# Mutating a nanobody against a DUF86 domain-containing protein

The target is a DUF86 domain-containing protein from Alphaproteobacteria.

Target sequence: MVRRSHRLRLLDMAAQMAAIEAAVAGRDADALRQDWLLRSAVERGVEVISEASRHLDPALTAAHPEVPWRRVADIGNWMRHAYEQVDPALILAVVTDHFPALAHAVSVMLAQTPED

Starting binder, a nanobody numbered straight along its chain: QVQLVESGGGLVQAGGSLRLSCAASRRTSGTLDMAWFRQAPGKEREFVAKIEWFDGRTTYGDSVKGRFTISRDKGKNTVYLQMDSLKPEDTAVYYCAALTTLVDGVRVSYYNYWGQGTQVTVSS

Every structure and every effect on binding described here was computed, not measured at the bench.

## Step 1: R27V/F54R

With R27V/F54R, the predicted affinity of the binder for the target fell sharply, so the starting design remained the best design so far. F54 sits in CDR2, the second of the nanobody's three binding loops, where its ring packed against the target's W78 and E84. R27, in CDR1, had no steady contact. The variant could not be placed reliably on the target, so its new contacts are unknown. Arginine probably suited position 54 poorly because it put a charge where an aromatic ring had been.

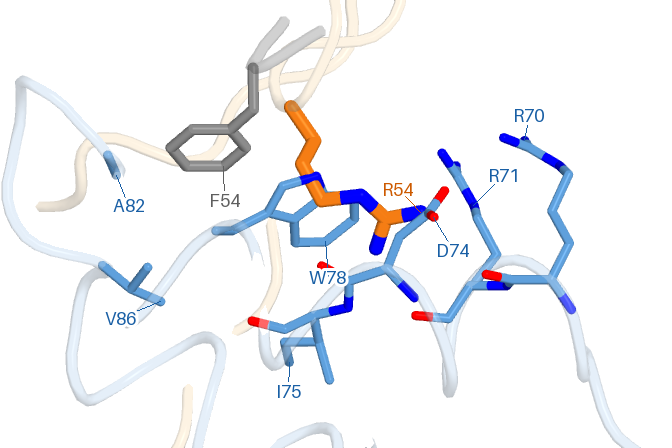
Close-up of F54R laid onto the earlier design's pose, with the old side chain in gray, the new one in orange and target residues including R70, R71 and W78 in blue. Each close-up shows one of several predicted models, with close polar atoms joined by dashes; the discussion ignores those that don't recur across predictions.

## Step 2: D33E/F54Y

Once D33E/F54Y was made, the binder was predicted to grip the target more loosely than the best design so far, and both mutations were dropped. D33, in CDR1, had formed a salt bridge with the target's R71, while F54 lay against W78 and E84. No trustworthy pose emerged to show what replaced these contacts. Glutamate keeps the negative charge but is longer, which may have upset the salt bridge. Tyrosine keeps the ring and adds a hydroxyl, and the two effects cannot be separated.

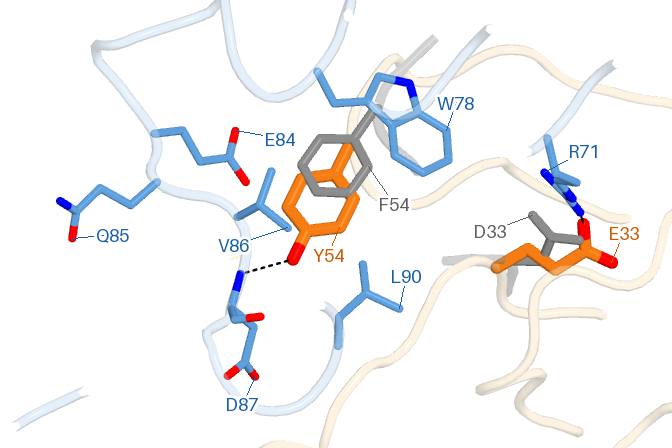
Close-up of D33E and F54Y, with the target's R71, W78, E84 and D87 among the residues drawn.

## Step 3: E52D/F54I

The E52D/F54I variant of the binder lost much of its predicted affinity, and the starting design was kept. E52, in CDR2, had bridged both R70 and R71 of the target, despite sitting near the like-charged D74. Aspartate carries the same charge on a shorter side chain, and isoleucine is greasy but has no aromatic ring for W78. Either change could have hurt; the model gave no dependable arrangement to decide between them.

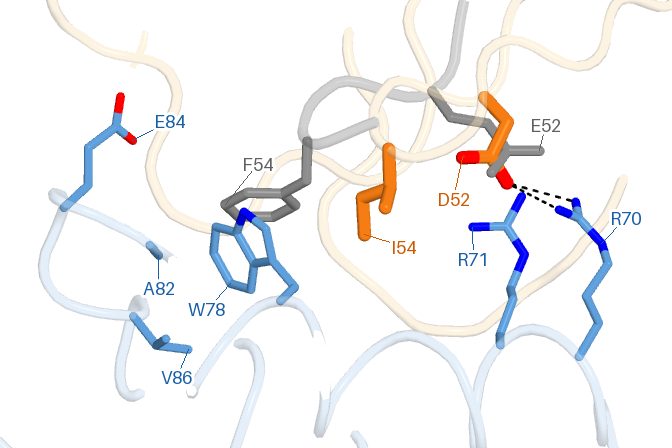
Close-up of E52D and F54I, with the target's R70, R71, W78 and E84 among the residues drawn.

## Step 4: T28D/V103P

With T28D/V103P, the affinity of the binder for the target was predicted to fall a long way, and neither mutation was kept. T28, in CDR1, had no steady contact to lose. V103, in CDR3, had used its backbone to hydrogen-bond to the target's R71. Proline restricts the backbone, so it may have disturbed that bond, though the variant's pose was too uncertain to check.

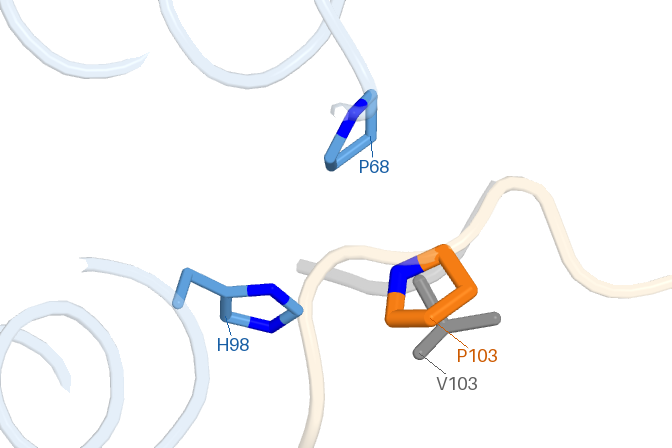
Close-up of V103P, with the target's P68 and H98 drawn.

## Step 5: F54Y/L102Y

Once F54Y/L102Y was made, the binder was expected to grip the target far more loosely than the best design so far, which stayed unchanged. L102, in CDR3, had packed against the target's R71, W78, V94 and H98, with its backbone hydrogen-bonded to R71 and H98. Tyrosine is bulkier and more polar than leucine, which may not have suited this largely nonpolar contact. F54Y came along too, and no reliable pose separates their effects.

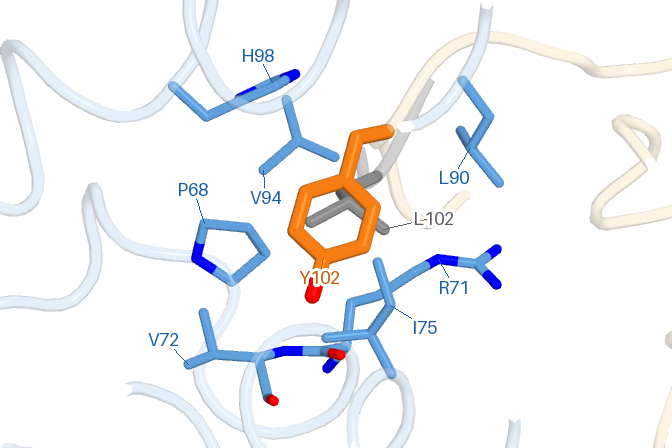
Close-up of L102Y, with the target's R71, V72, I75, V94 and H98 among the residues drawn.

## Step 6: S29T/D104T

The S29T/D104T variant of the binder was predicted to lose a large part of its affinity, so it was set aside. S29, in CDR1, had hydrogen-bonded to the target's D87. D104, in CDR3, had formed a salt bridge with R70 and packed against R71. Threonine keeps a hydroxyl at position 29, but at 104 it removes the negative charge, a plausible source of harm beside two arginines. The new contacts could not be resolved.

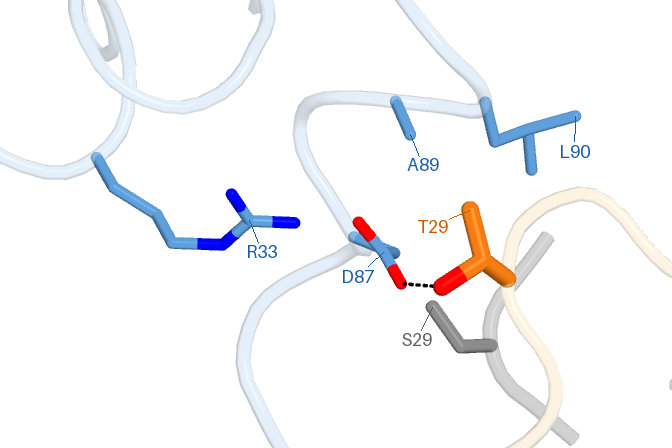
Close-up of S29T, with the target's R33, D87, A89 and L90 drawn.

## Step 7: T101W/L102H/D104K

With T101W/L102H/D104K, the predicted affinity of the binder for the target dropped heavily, and the starting design was retained. All three positions lie in CDR3. T101 had only grazed R71, D97 and H98, whereas L102 and D104 had made the packing and salt-bridge contacts already described. Lysine reverses the charge facing the target's R70, which would be expected to repel. With three mutations and no settled pose, the blame cannot be divided.

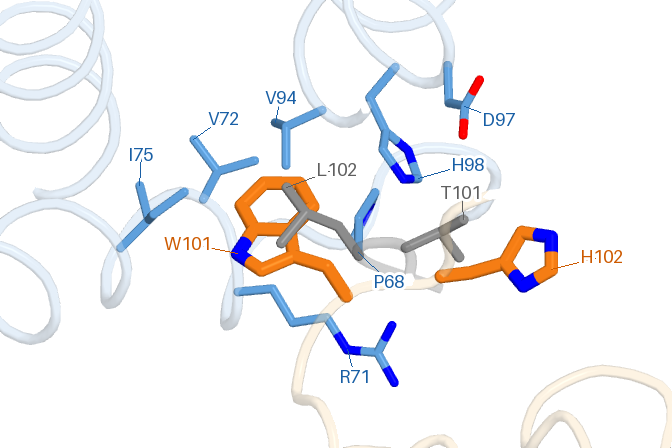
Close-up of T101W and L102H, with the target's R71, V94, D97 and H98 among the residues drawn.

## Step 8: D33E/L99I

Once D33E/L99I was made, the binder was predicted to hold the target much more loosely than the best design so far, and neither mutation was carried forward. D33 had its salt bridge with the target's R71; L99, in CDR3, touched the same arginine only lightly. As in step 2, the longer glutamate may fit this salt bridge less well than aspartate. L99I was a milder change of shape, but its share is unknown, as the binding pose was again unclear.

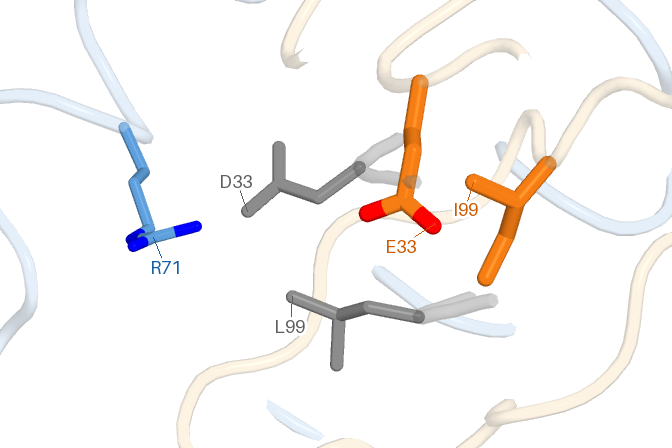
Close-up of D33E and L99I, with the target's R71 drawn.

## Step 9: S29N/V103Y

The S29N/V103Y variant of the binder gained predicted affinity and became the best design so far, with both mutations carried forward. S29 had hydrogen-bonded to D87; the side chain of N29 instead hydrogen-bonded to the backbone of the target's Q85. Y103 kept the backbone hydrogen bond to R71 and added packing against H98, probably because its ring offers more surface than valine. L102 also reached V72, and E52 no longer sat close to the like-charged D74. The gain belongs to the pair.

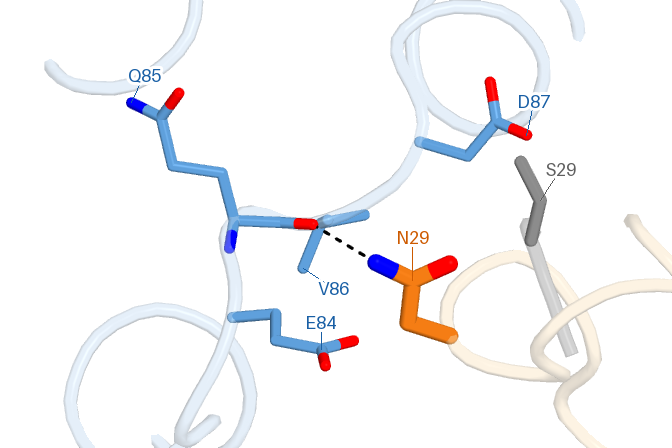
Close-up of S29N, the old binder laid onto the new pose, with the target's E84, Q85, V86 and D87 drawn.

## Step 10: D33L/L102W

With D33L/L102W, the affinity of the binder for the target was predicted to fall steeply, so the step 9 design stood. D33 had still been paired with the target's R71, and leucine cannot form a salt bridge. L102 now packed against R71, V72, I75, V94 and H98, and tryptophan is much larger. Either mutation could account for the loss, and no credible pose was available to tell.

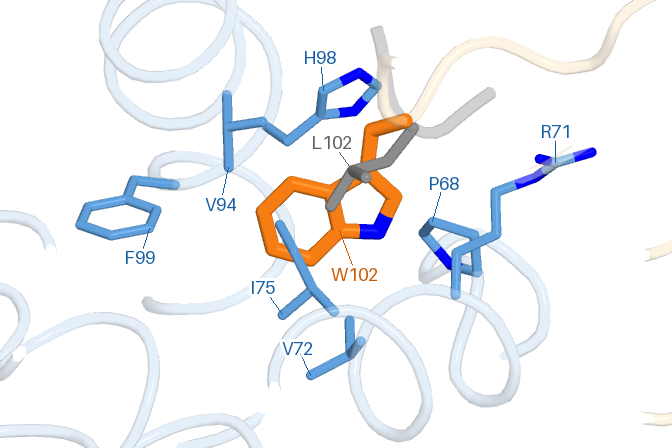
Close-up of L102W, with the target's V72, I75, V94 and H98 among the residues drawn.

## Step 11: R27H/N29T/L102S

Once R27H/N29T/L102S was made, the binder was expected to grip the target far more loosely than the best design so far, and all three mutations were discarded. In that design R27 formed a salt bridge with the target's E84, N29 bonded to the backbone of Q85, and L102 filled its nonpolar contact. Serine is small and polar, so it probably left much of that contact empty. How far the other two contributed is unclear, since the variant's placement was doubtful.

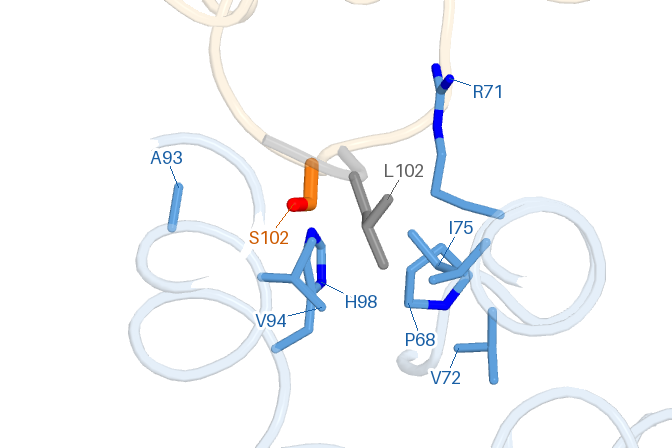
Close-up of L102S, with the target's R71, V72, I75 and V94 among the residues drawn.

## Step 12: T100E/Y103W

The T100E/Y103W variant of the binder lost a great deal of predicted affinity, leaving the step 9 design in place. T100, in CDR3, had brushed the target's L90 and A93, and Y103 had packed against H98. Glutamate would bring a charge towards two nonpolar residues, a likely penalty. Tryptophan is aromatic like tyrosine, but larger; its own effect remains hidden without a firm pose.

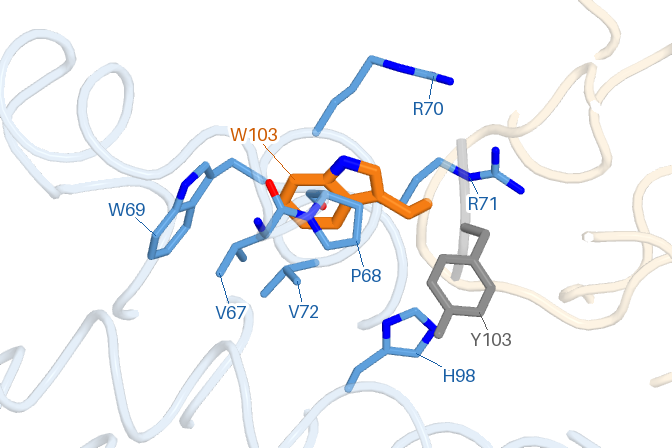
Close-up of Y103W laid onto the earlier design's pose, with the target's R70, R71, V72 and H98 among the residues drawn.

## Step 13: N29L/L102Y

With N29L/L102Y, the predicted affinity of the binder for the target fell markedly, and neither mutation was kept. Leucine at 29 cannot make the side-chain hydrogen bond that N29 had made to the backbone of the target's Q85. L102Y again put a bulkier, more polar side chain among R71, V72, I75, V94 and H98. The two losses may have added up, but the model offered no secure pose as evidence.

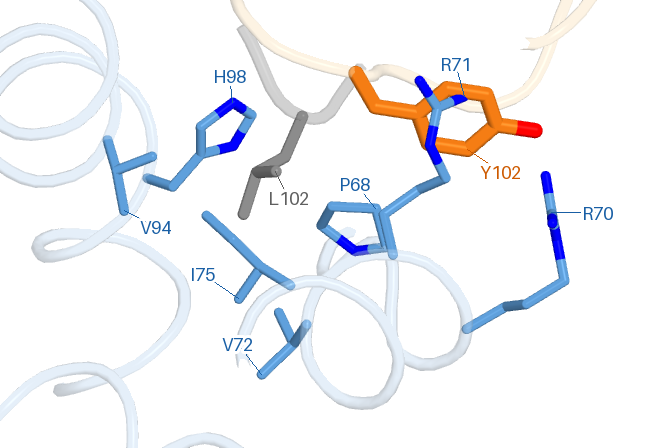
Close-up of L102Y laid onto the earlier design's pose, with the target's R71, V72, I75 and V94 among the residues drawn.

## Step 14: K50Y/Y103R

Once K50Y/Y103R was made, the binder was predicted to grip the target much more loosely than the best design so far, which was left as it was. K50, in CDR2, sat near the target's R71, and tyrosine would remove that clash of like charges. Y103R, however, replaced the ring resting against H98 with a charged chain, which may have cost more than was saved. The new contacts could not be read with confidence.

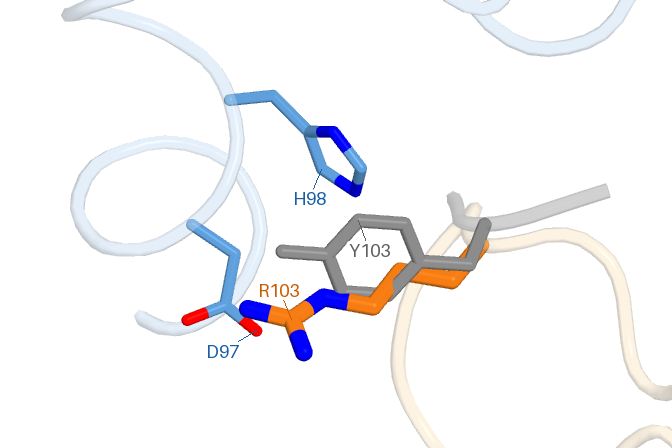
Close-up of Y103R, with the target's D97 and H98 drawn.

## Step 15: F54W/R57Q

The F54W/R57Q variant of the binder gained predicted affinity, and both mutations were carried into the new best design so far. W54 kept the packing against the target's W78, perhaps with more aromatic surface to offer. R57, also in CDR2, had sat near the like-charged R70; neutral Q57 only skimmed it. D55 also no longer lay close to D74. The contacts do not show which mutation mattered more.

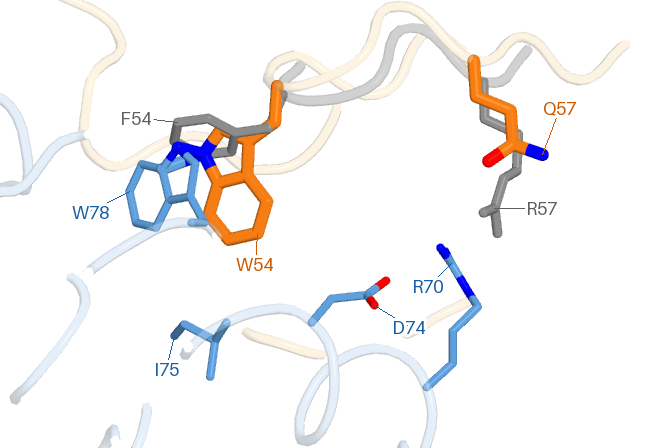
Close-up of F54W and R57Q, with the target's R70, D74, I75 and W78 drawn.

## Step 16: T31S/L32M/Q57R

With T31S/L32M/Q57R, the affinity of the binder for the target was predicted to rise, and all three mutations were carried forward. In CDR1, L32 had packed against the target's R71 and L90; M32 touched W78 as well, perhaps helped by its long, flexible, nonpolar chain. S31 met W78 only faintly. R57 returned close to R70, now packing against it despite the matching charge, and W53 gained contact with W78. No single mutation can claim the improvement.

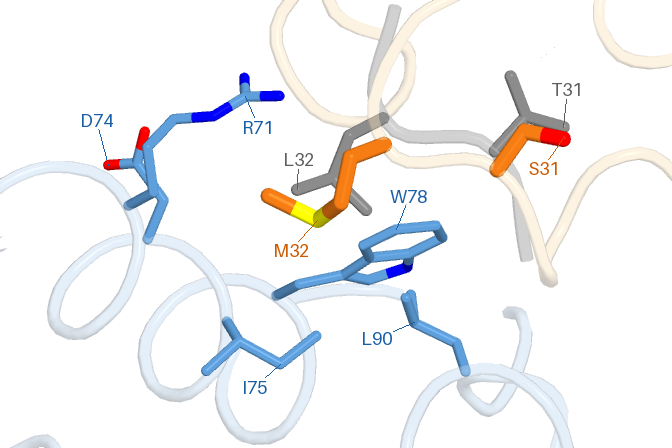
Close-up of T31S and L32M, with the target's R71, D74, I75, W78 and L90 drawn.

## Step 17: R57S/Y103Q

Once R57S/Y103Q was made, the binder was expected to grip the target more loosely than the best design so far, so the step 16 design was kept. Q103 retained both the backbone hydrogen bond to the target's R71 and the packing against H98. S57 lost steady contact with R70, probably because serine is so much shorter than arginine. That is the visible difference, though a cost from losing tyrosine's ring cannot be excluded.

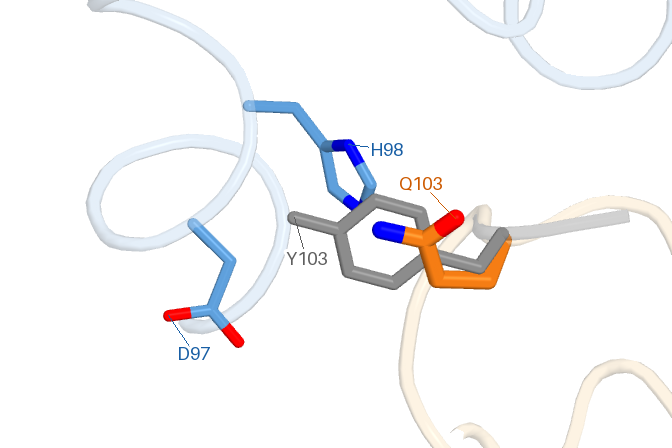
Close-up of Y103Q, with the target's D97 and H98 drawn.

## Step 18: N29S/M32L

The N29S/M32L variant of the binder lost much of its predicted affinity, and both mutations were dropped. N29 had packed against the target's E84 and D87, bonded through its side chain to the backbone of Q85, and shared a backbone-to-backbone hydrogen bond with D87. S29 kept none of this steadily, and L32 lost M32's contacts with R71, W78 and L90. W54 also let go of D74. Serine's shorter side chain may explain part of the loss.

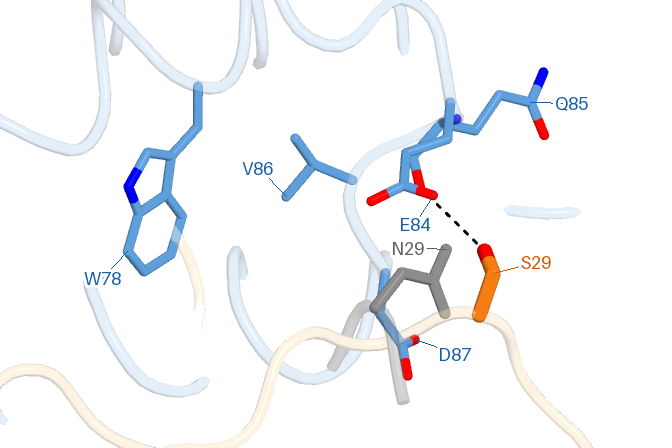
Close-up of N29S, with the target's W78, E84, Q85, V86 and D87 drawn.

## Step 19: S31W/R57E/L102N

With S31W/R57E/L102N, the predicted affinity of the binder for the target fell heavily, and none of the three was kept. S31 had barely met W78, and R57 had packed against R70, where glutamate's opposite charge might have seemed welcome. L102N, though, put a polar side chain into the contact with V72, I75 and V94, a probable cost. The uncertain pose leaves the three effects tangled.

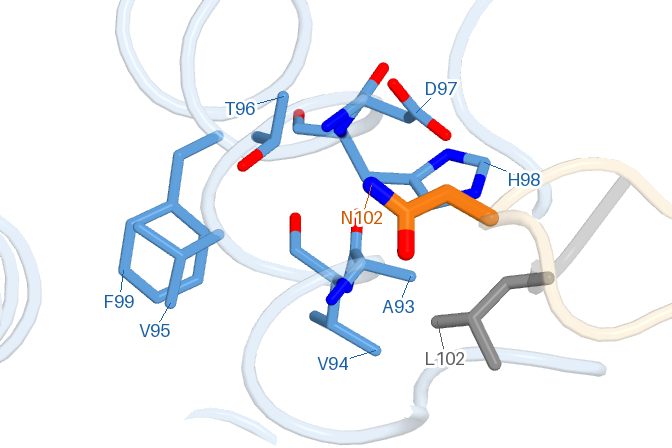
Close-up of L102N laid onto the earlier design's pose, with the target's V94, D97 and H98 among the residues drawn.

## The final design

The step 16 design was the overall best, predicted to bind far more strongly than the starting one. It carries S29N, T31S, L32M, F54W and V103Y; R57 is back to its original arginine.

Final binder sequence: QVQLVESGGGLVQAGGSLRLSCAASRRTNGSMDMAWFRQAPGKEREFVAKIEWWDGRTTYGDSVKGRFTISRDKGKNTVYLQMDSLKPEDTAVYYCAALTTLYDGVRVSYYNYWGQGTQVTVSS

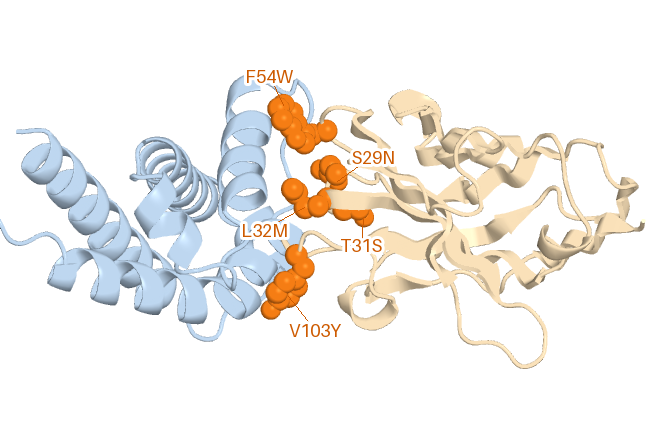
The whole final complex, target pale blue and binder pale orange, with the side chains that differ from the start shown as orange spheres.

## What this target wants from a binder

The predictions favor a nonpolar, leucine-sized side chain at 102, among the target's R71, V72, I75, V94 and H98. Tyrosine, tryptophan, histidine, serine and asparagine all appeared there in much weaker variants, though always beside other mutations.

Around R70 and R71, they favor acids: D33, E52 and D104. Removing or reversing these charges is best avoided, and even swapping aspartate and glutamate coincided with losses.

For W78, they favor tryptophan at 54 and a flexible nonpolar residue such as methionine at 32. Arginine, isoleucine and tyrosine at 54 came with weaker predictions. Leucine at 32 served the earlier designs, so its later failure beside N29S is ambiguous.

At 29, asparagine is favored for reaching the backbone of Q85; serine, threonine and leucine fared worse against it. At 103, tyrosine beside H98 is favored over tryptophan, arginine or glutamine, none of them tested alone. Position 57 stays open: both glutamine and arginine appeared in improved designs.